The target is a YwqH-like family protein from Bacillus carboniphilus: MGYSDFLHSFSNQISGQSKNIQEDISRLGKAKKKLQEEQSLAFNEMKQIERPELGPQWTGDHSVTFDDERAAAYEEMDRIVNHKIDDYGWEIDSKINQLTLQKGALGFASTLTDQIGDLLEVGEDAFDAIEDKFAQIRKVLF

The starting design is a minibinder of 67 residues: DKELEKSRPKEFKESSKKAMKRFKKAIKKADTEEERIAALEEFSRYKKLLDRLKKVFEEVIKDLIKR

In silico complex, binder last:
Amino acid sequence: MGYSDFLHSFSNQISGQSKNIQEDISRLGKAKKKLQEEQSLAFNEMKQIERPELGPQWTGDHSVTFDDERAAAYEEMDRIVNHKIDDYGWEIDSKINQLTLQKGALGFASTLTDQIGDLLEVGEDAFDAIEDKFAQIRKVLF
Amino acid sequence: DKELEKSRPKEFKESSKKAMKRFKKAIKKADTEEERIAALEEFSRYKKLLDRLKKVFEEVIKDLIKR
Repeated sequence: MGYSDFLHSFSNQISGQSKNIQEDISRLGKAKKKLQEEQSLAFNEMKQIERPELGPQWTGDHSVTFDDERAAAYEEMDRIVNHKIDDYGWEIDSKINQLTLQKGALGFASTLTDQIGDLLEVGEDAFDAIEDKFAQIRKVLF
Repeated sequence: DKELEKSRPKEFKESSKKAMKRFKKAIKKADTEEERIAALEEFSRYKKLLDRLKKVFEEVIKDLIKR
């Protein structure tokens, strides 16, 4: 396999991986949007539960204890809706940032690959420059 | 990724069980049948919400570990 055939195959691999990464970023963005929409819905539903007709003004000795257990249950639900959903949102953002950096590295490698293609037309006089660009590609994708 | 796949569903399941336990205690402490019925309706609404959130979390975890 000559250098030109290798570069063509390598360029296709970079392009394919960049496309796959972009598709993953888009899919994760949609997942975050769905998560945010569910958080808004859950928040509104919990507001309706928070104001039950059995609130603190409903009194009897057992009603005070009754309200305490309802408040504790509400706090556990609030933890799920507002803390666990936020945790997932942060994990999605972290993954998107990681993929964005990987896509950037592929973009830089793509530029170097194009430059190697141009240098191959020069021939032996460009050999040192070609090897330097291959070294840069290995470093950025390693 | 594999830690997320294992830990996040377990963590949600534990939190959901804790919330449902608290609601069951509240139902037991209702003084009147009217309070008990209203608490049962609250329990039903929370359970539906948790079931819906479980599906959303499972989809999110699947998307986070997909390659």

The binder lays two helices along a mostly helical site. The target offers hydrophobic side chains, including Leu35, Ile49, Phe66, Met77, Ile80, Ile85 and Tyr88, among charged ones such as Arg27, Glu38, Glu45, Glu69, Arg70 and Glu91. All structures and effects on binding described here are computed from predicted models of the interface, and none is measured. Each step mutates the incumbent, the best design so far, and is judged against it.

Step 1 is R45E, in the binder's second helix, where Arg45 rests against target Ile49. The variant is predicted to bind far more weakly and is dropped. It cannot be placed reliably on the target, so its contacts are unknown. Reversing the charge may be costly near such an acidic surface.

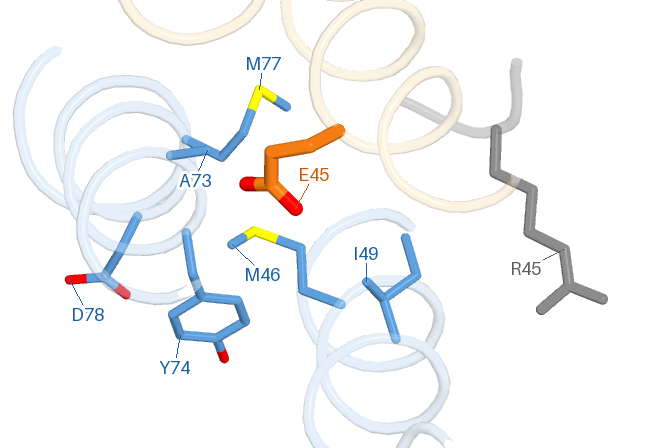
R45E, laid onto the earlier design's pose near target Ile49, Tyr74 and Asp78, with the old side chain gray, the new one orange and target residues blue. These views use one predicted model apiece and draw its polar contacts as dashes; the text follows the consensus of the predictions, so the two can differ.

Step 2, K66T, alters the binder's tail, where Lys66 lies against the similarly charged Arg27 of the target. Predicted binding is essentially unchanged, and the incumbent stays. Thr66 removes the like-charge pairing and makes a backbone hydrogen bond with Arg27, but a flexible chain end probably contributes little either way.

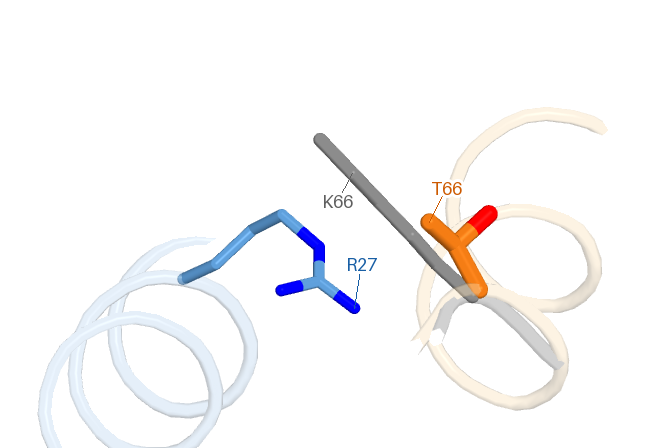
K66T beside target Arg27.

Step 3 is R52P. Binder Arg52, in the second helix, forms salt bridges with target Glu38 and Glu45. The variant ranks worse and is set aside. Its position on the target is uncertain. Proline cannot make those bridges and tends to break helices, and either could be responsible.

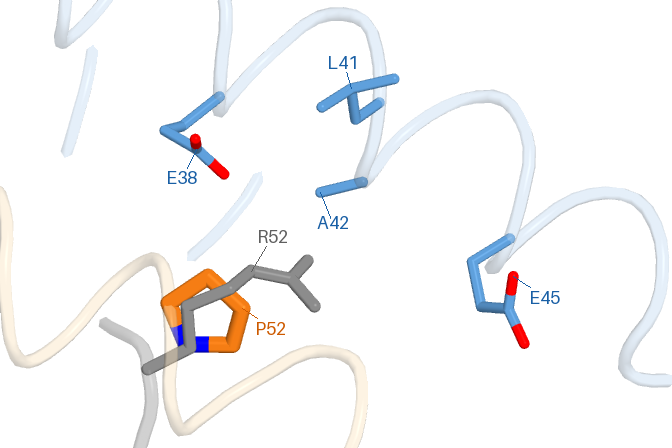
R52P with target Glu38, Leu41, Ala42 and Glu45.

Step 4 combines K25R and A30Q. Lys25, in the binder's first helix, touches target Glu69, while Ala30, in the loop between the helices, touches target Phe66. The pair is predicted to destabilize the complex greatly, and neither mutation is kept. No trustworthy binding mode emerges, and this step alone cannot apportion the blame.

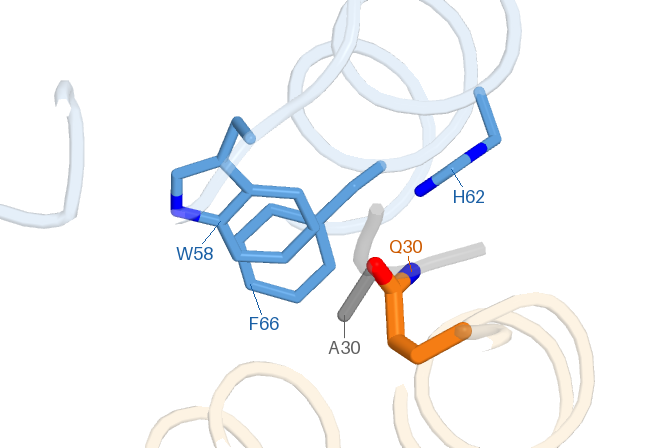
A30Q near target Trp58, His62 and Phe66.

Step 5, R22A, shortens a first-helix arginine that bridges to target Glu69 and leans on Ala72 and Ala73. It is predicted to boost binding, and the variant becomes the incumbent. Ala22 gives up the salt bridge but still touches both alanines. A small, helix-favoring residue may simply fit this flat patch better.

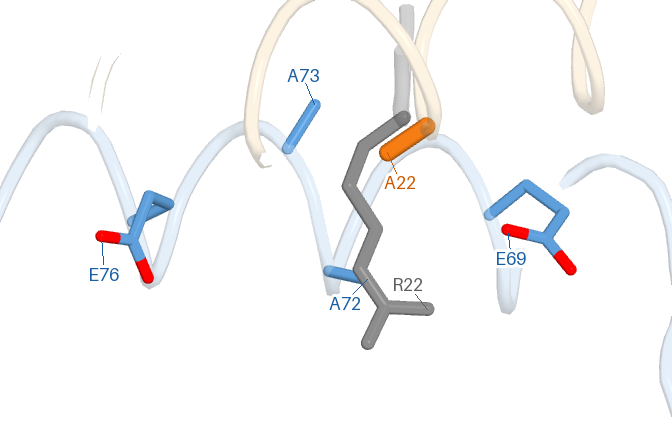
R22A facing target Glu69, Ala72, Ala73 and Glu76.

Step 6 tries K25R alone, replacing the lysine that touches target Glu69. This design is expected to be a stronger binder and takes over. Arg25 forms a salt bridge with Glu69, as does binder Lys29, plausibly filling the role Arg22 vacated. Suspicion for step 4 now falls on A30Q, perhaps too bulky beside target Phe66, although Arg22 was still present then.

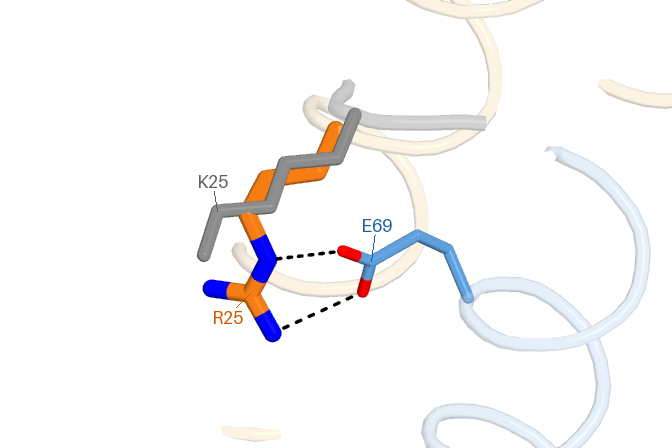
K25R next to target Glu69.

Step 7 pairs R8K with V56L. Arg8, in the first helix, contacts target Tyr88 and bridges to Asp87 and Glu91; Val56, in the second, touches target Leu35 and Glu38. Together they are predicted to stabilize the complex, and both are carried forward. Lys8 retains Tyr88 and the Glu91 bridge but lets go of Asp87, while Leu56 also reaches target Lys34. Fuller hydrophobic packing could explain the gain, but neither mutation is tested alone.

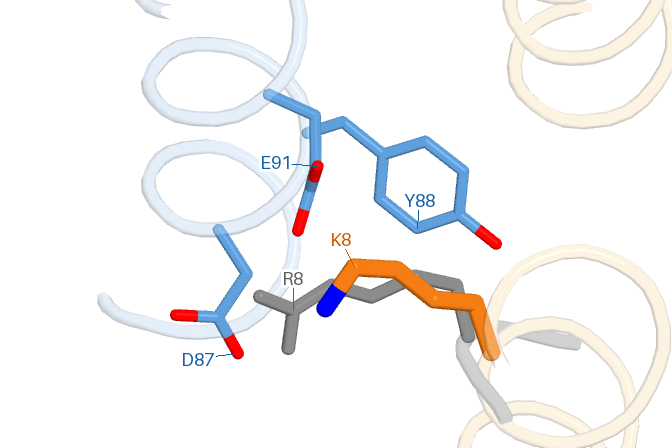
R8K among target Asp87, Tyr88 and Glu91.

Step 8 is A19I, at a first-helix alanine facing target Glu76 and Met77. The variant is predicted to bind more tightly and replaces the incumbent. Ile19 keeps those neighbors and adds Ala73, probably filling space that alanine left empty. Elsewhere, binder Lys29 gains a hydrogen bond to the backbone of target Val64, while Lys8 loses its salt bridge.

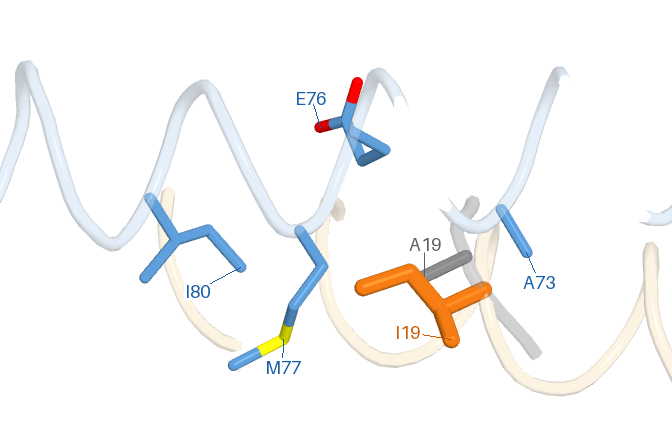
A19I with target Ala73, Glu76, Met77 and Ile80.

Step 9, F57A, removes a ring from the second helix that nestles among target Leu35, Ile80, Ile85 and Tyr88. The result ranks far worse, so Phe57 stays. Ala57 reaches only Tyr88, likely leaving a cavity where the ring buried hydrophobic surface.

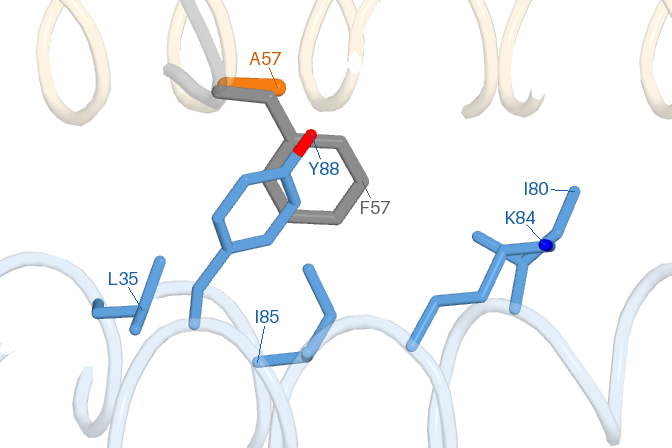
F57A amid target Leu35, Ile80, Lys84, Ile85 and Tyr88.

Step 10 is S15V. Ser15, in the binder's first helix, hydrogen bonds to target Glu76 and touches Ile80. The mutation is predicted to diminish binding and is discarded. Val15 keeps only the Ile80 contact, suggesting that the hydroxyl is worth more here than extra nonpolar bulk.

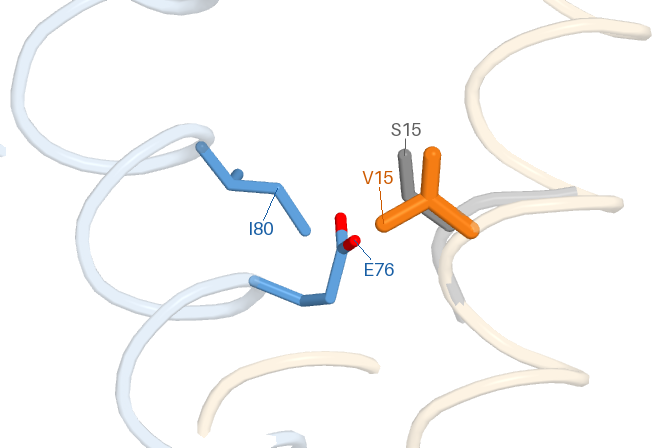
S15V beside target Glu76 and Ile80.

In step 11, E42M replaces a second-helix glutamate that touches target Ile49 and pairs with Arg70. A weaker binder is expected, and Glu42 remains. Met42 contacts Ile49, Trp58 and Arg70, but the added packing apparently does not repay the lost salt bridge. Binder Lys29 also loses its hold on target Val64 and Phe66.

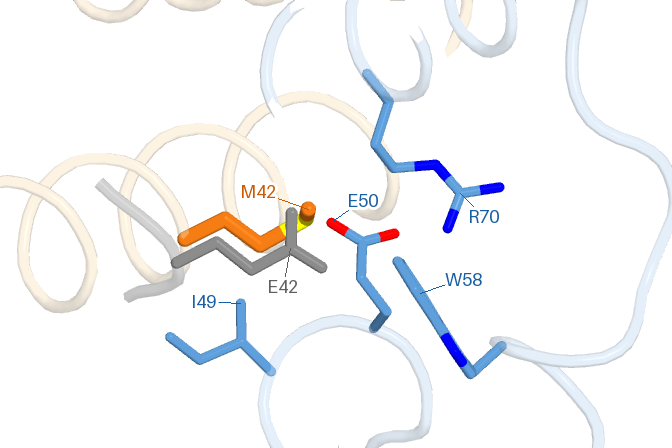
E42M with target Ile49, Glu50, Trp58 and Arg70.

Step 12 makes L49M and L56I in the second helix. Leu49 sits against target Ala42, Glu45 and Met77, and Leu56 against Lys34, Leu35 and Glu38. The variant ranks about level, leaving the incumbent in place. Met49 adds target Met46, while Ile56 loses Lys34. The swaps may each be neutral, or they may cancel.

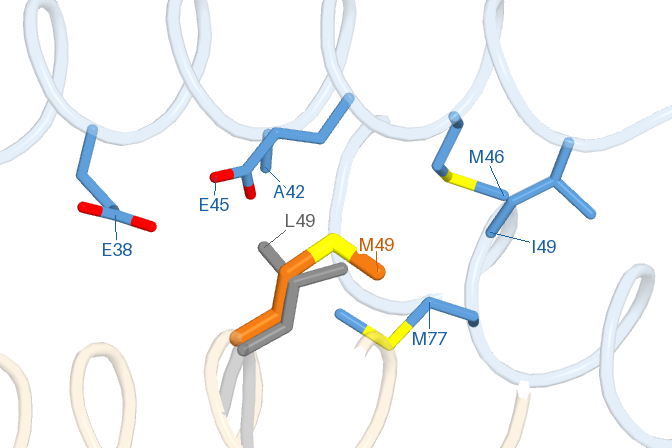
L49M near target Ala42, Glu45, Met46 and Met77.

Step 13, E35S, trims a glutamate early in the second helix that touches target Phe66. No real change in binding is predicted, so it is not adopted. Ser35 still meets Phe66, which suggests that neither length nor charge is essential here.

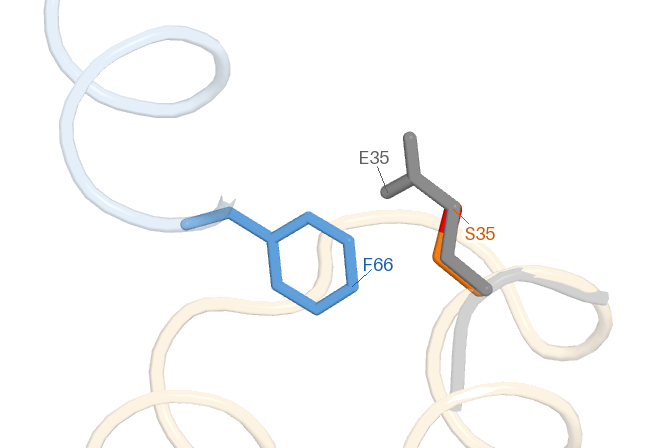
E35S beside target Phe66.

Step 14 joins K8R to L53I. Binder Lys8 touches target Tyr88 and Glu91, and Leu53, in the second helix, touches target Glu38 and Ile85. Predicted binding holds steady, and the incumbent stands. Arg8 recovers its bridges to Asp87 and Glu91, while Ile53 trades Ile85 for Ile80. Unless L53I masks a benefit, those bridges appear to add little.

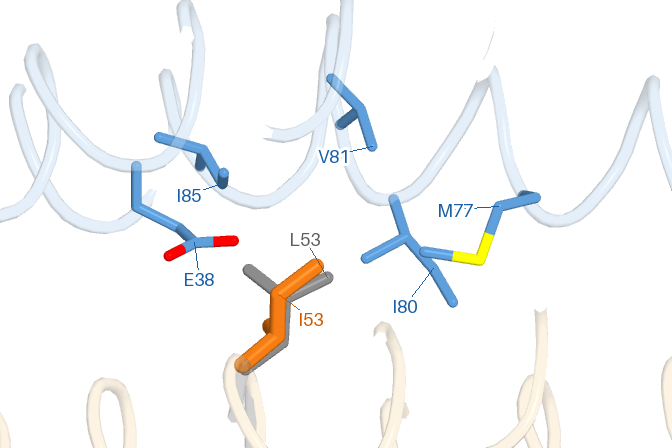
L53I with target Glu38, Met77, Ile80, Val81 and Ile85.

Step 15 is L56D, at the binder leucine lying against target Lys34, Leu35 and Glu38. This is predicted to destabilize the complex severely and is rejected. Asp56 loses Lys34 and Leu35 and puts a negative charge beside Glu38, so lost packing and repulsion probably compound each other.

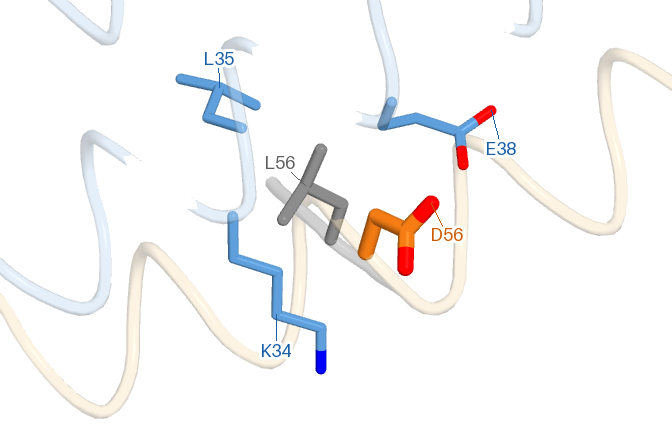
L56D facing target Lys34, Leu35 and Glu38.

Step 16, K18N, changes a first-helix lysine that rests on target Glu76. The two designs rank about equally, and Lys18 is retained. Asn18 only grazes Glu76, so this contact seems dispensable.

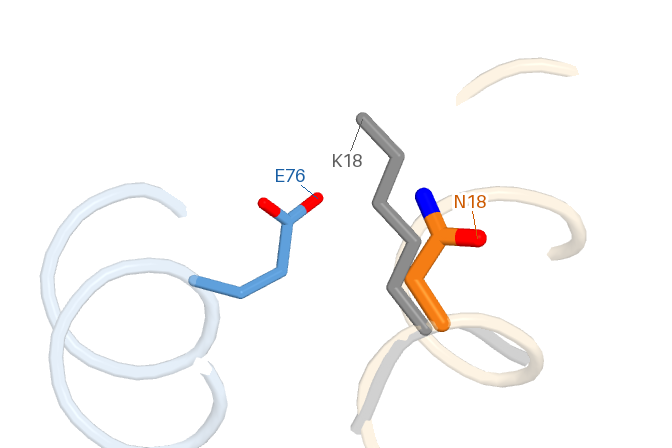
K18N near target Glu76.

The best design is the incumbent from step 8, carrying R8K, A19I, R22A, K25R and V56L. It is predicted to bind far more tightly than the starting design, with a confidently modelled interface: DKELEKSKPKEFKESSKKIMKAFKRAIKKADTEEERIAALEEFSRYKKLLDRLKKLFEEVIKDLIKR

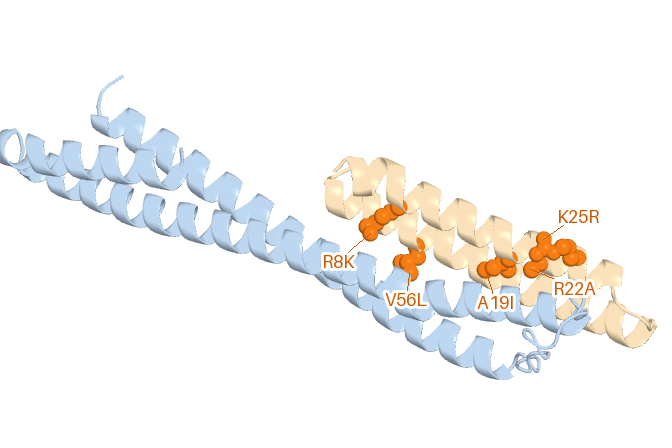
The final complex, with the target pale blue, the binder pale orange and side chains that differ from the start as orange spheres.

For this target, the predictions favor hydrophobic side chains sized to their surroundings. Binder position 57 wants a large one, such as phenylalanine, among target Leu35, Ile80, Ile85 and Tyr88. Position 56 suits leucine or a similar aliphatic residue against target Leu35. Isoleucine at 19 and alanine at 22 complement the surface around target Ala73.

The predictions also favor particular polar partners: binder Ser15 for target Glu76, Arg25 for Glu69, Glu42 for Arg70, and probably Arg52 for Glu38 and Glu45. Binder Arg45 is worth keeping beside target Ile49, while positions 18, 35 and 66 look tolerant. The changes to avoid are an acid at 45 or 56, proline at 52, a small residue at 57, nonpolar replacements at 15 or 42 and, less certainly, added bulk at 30.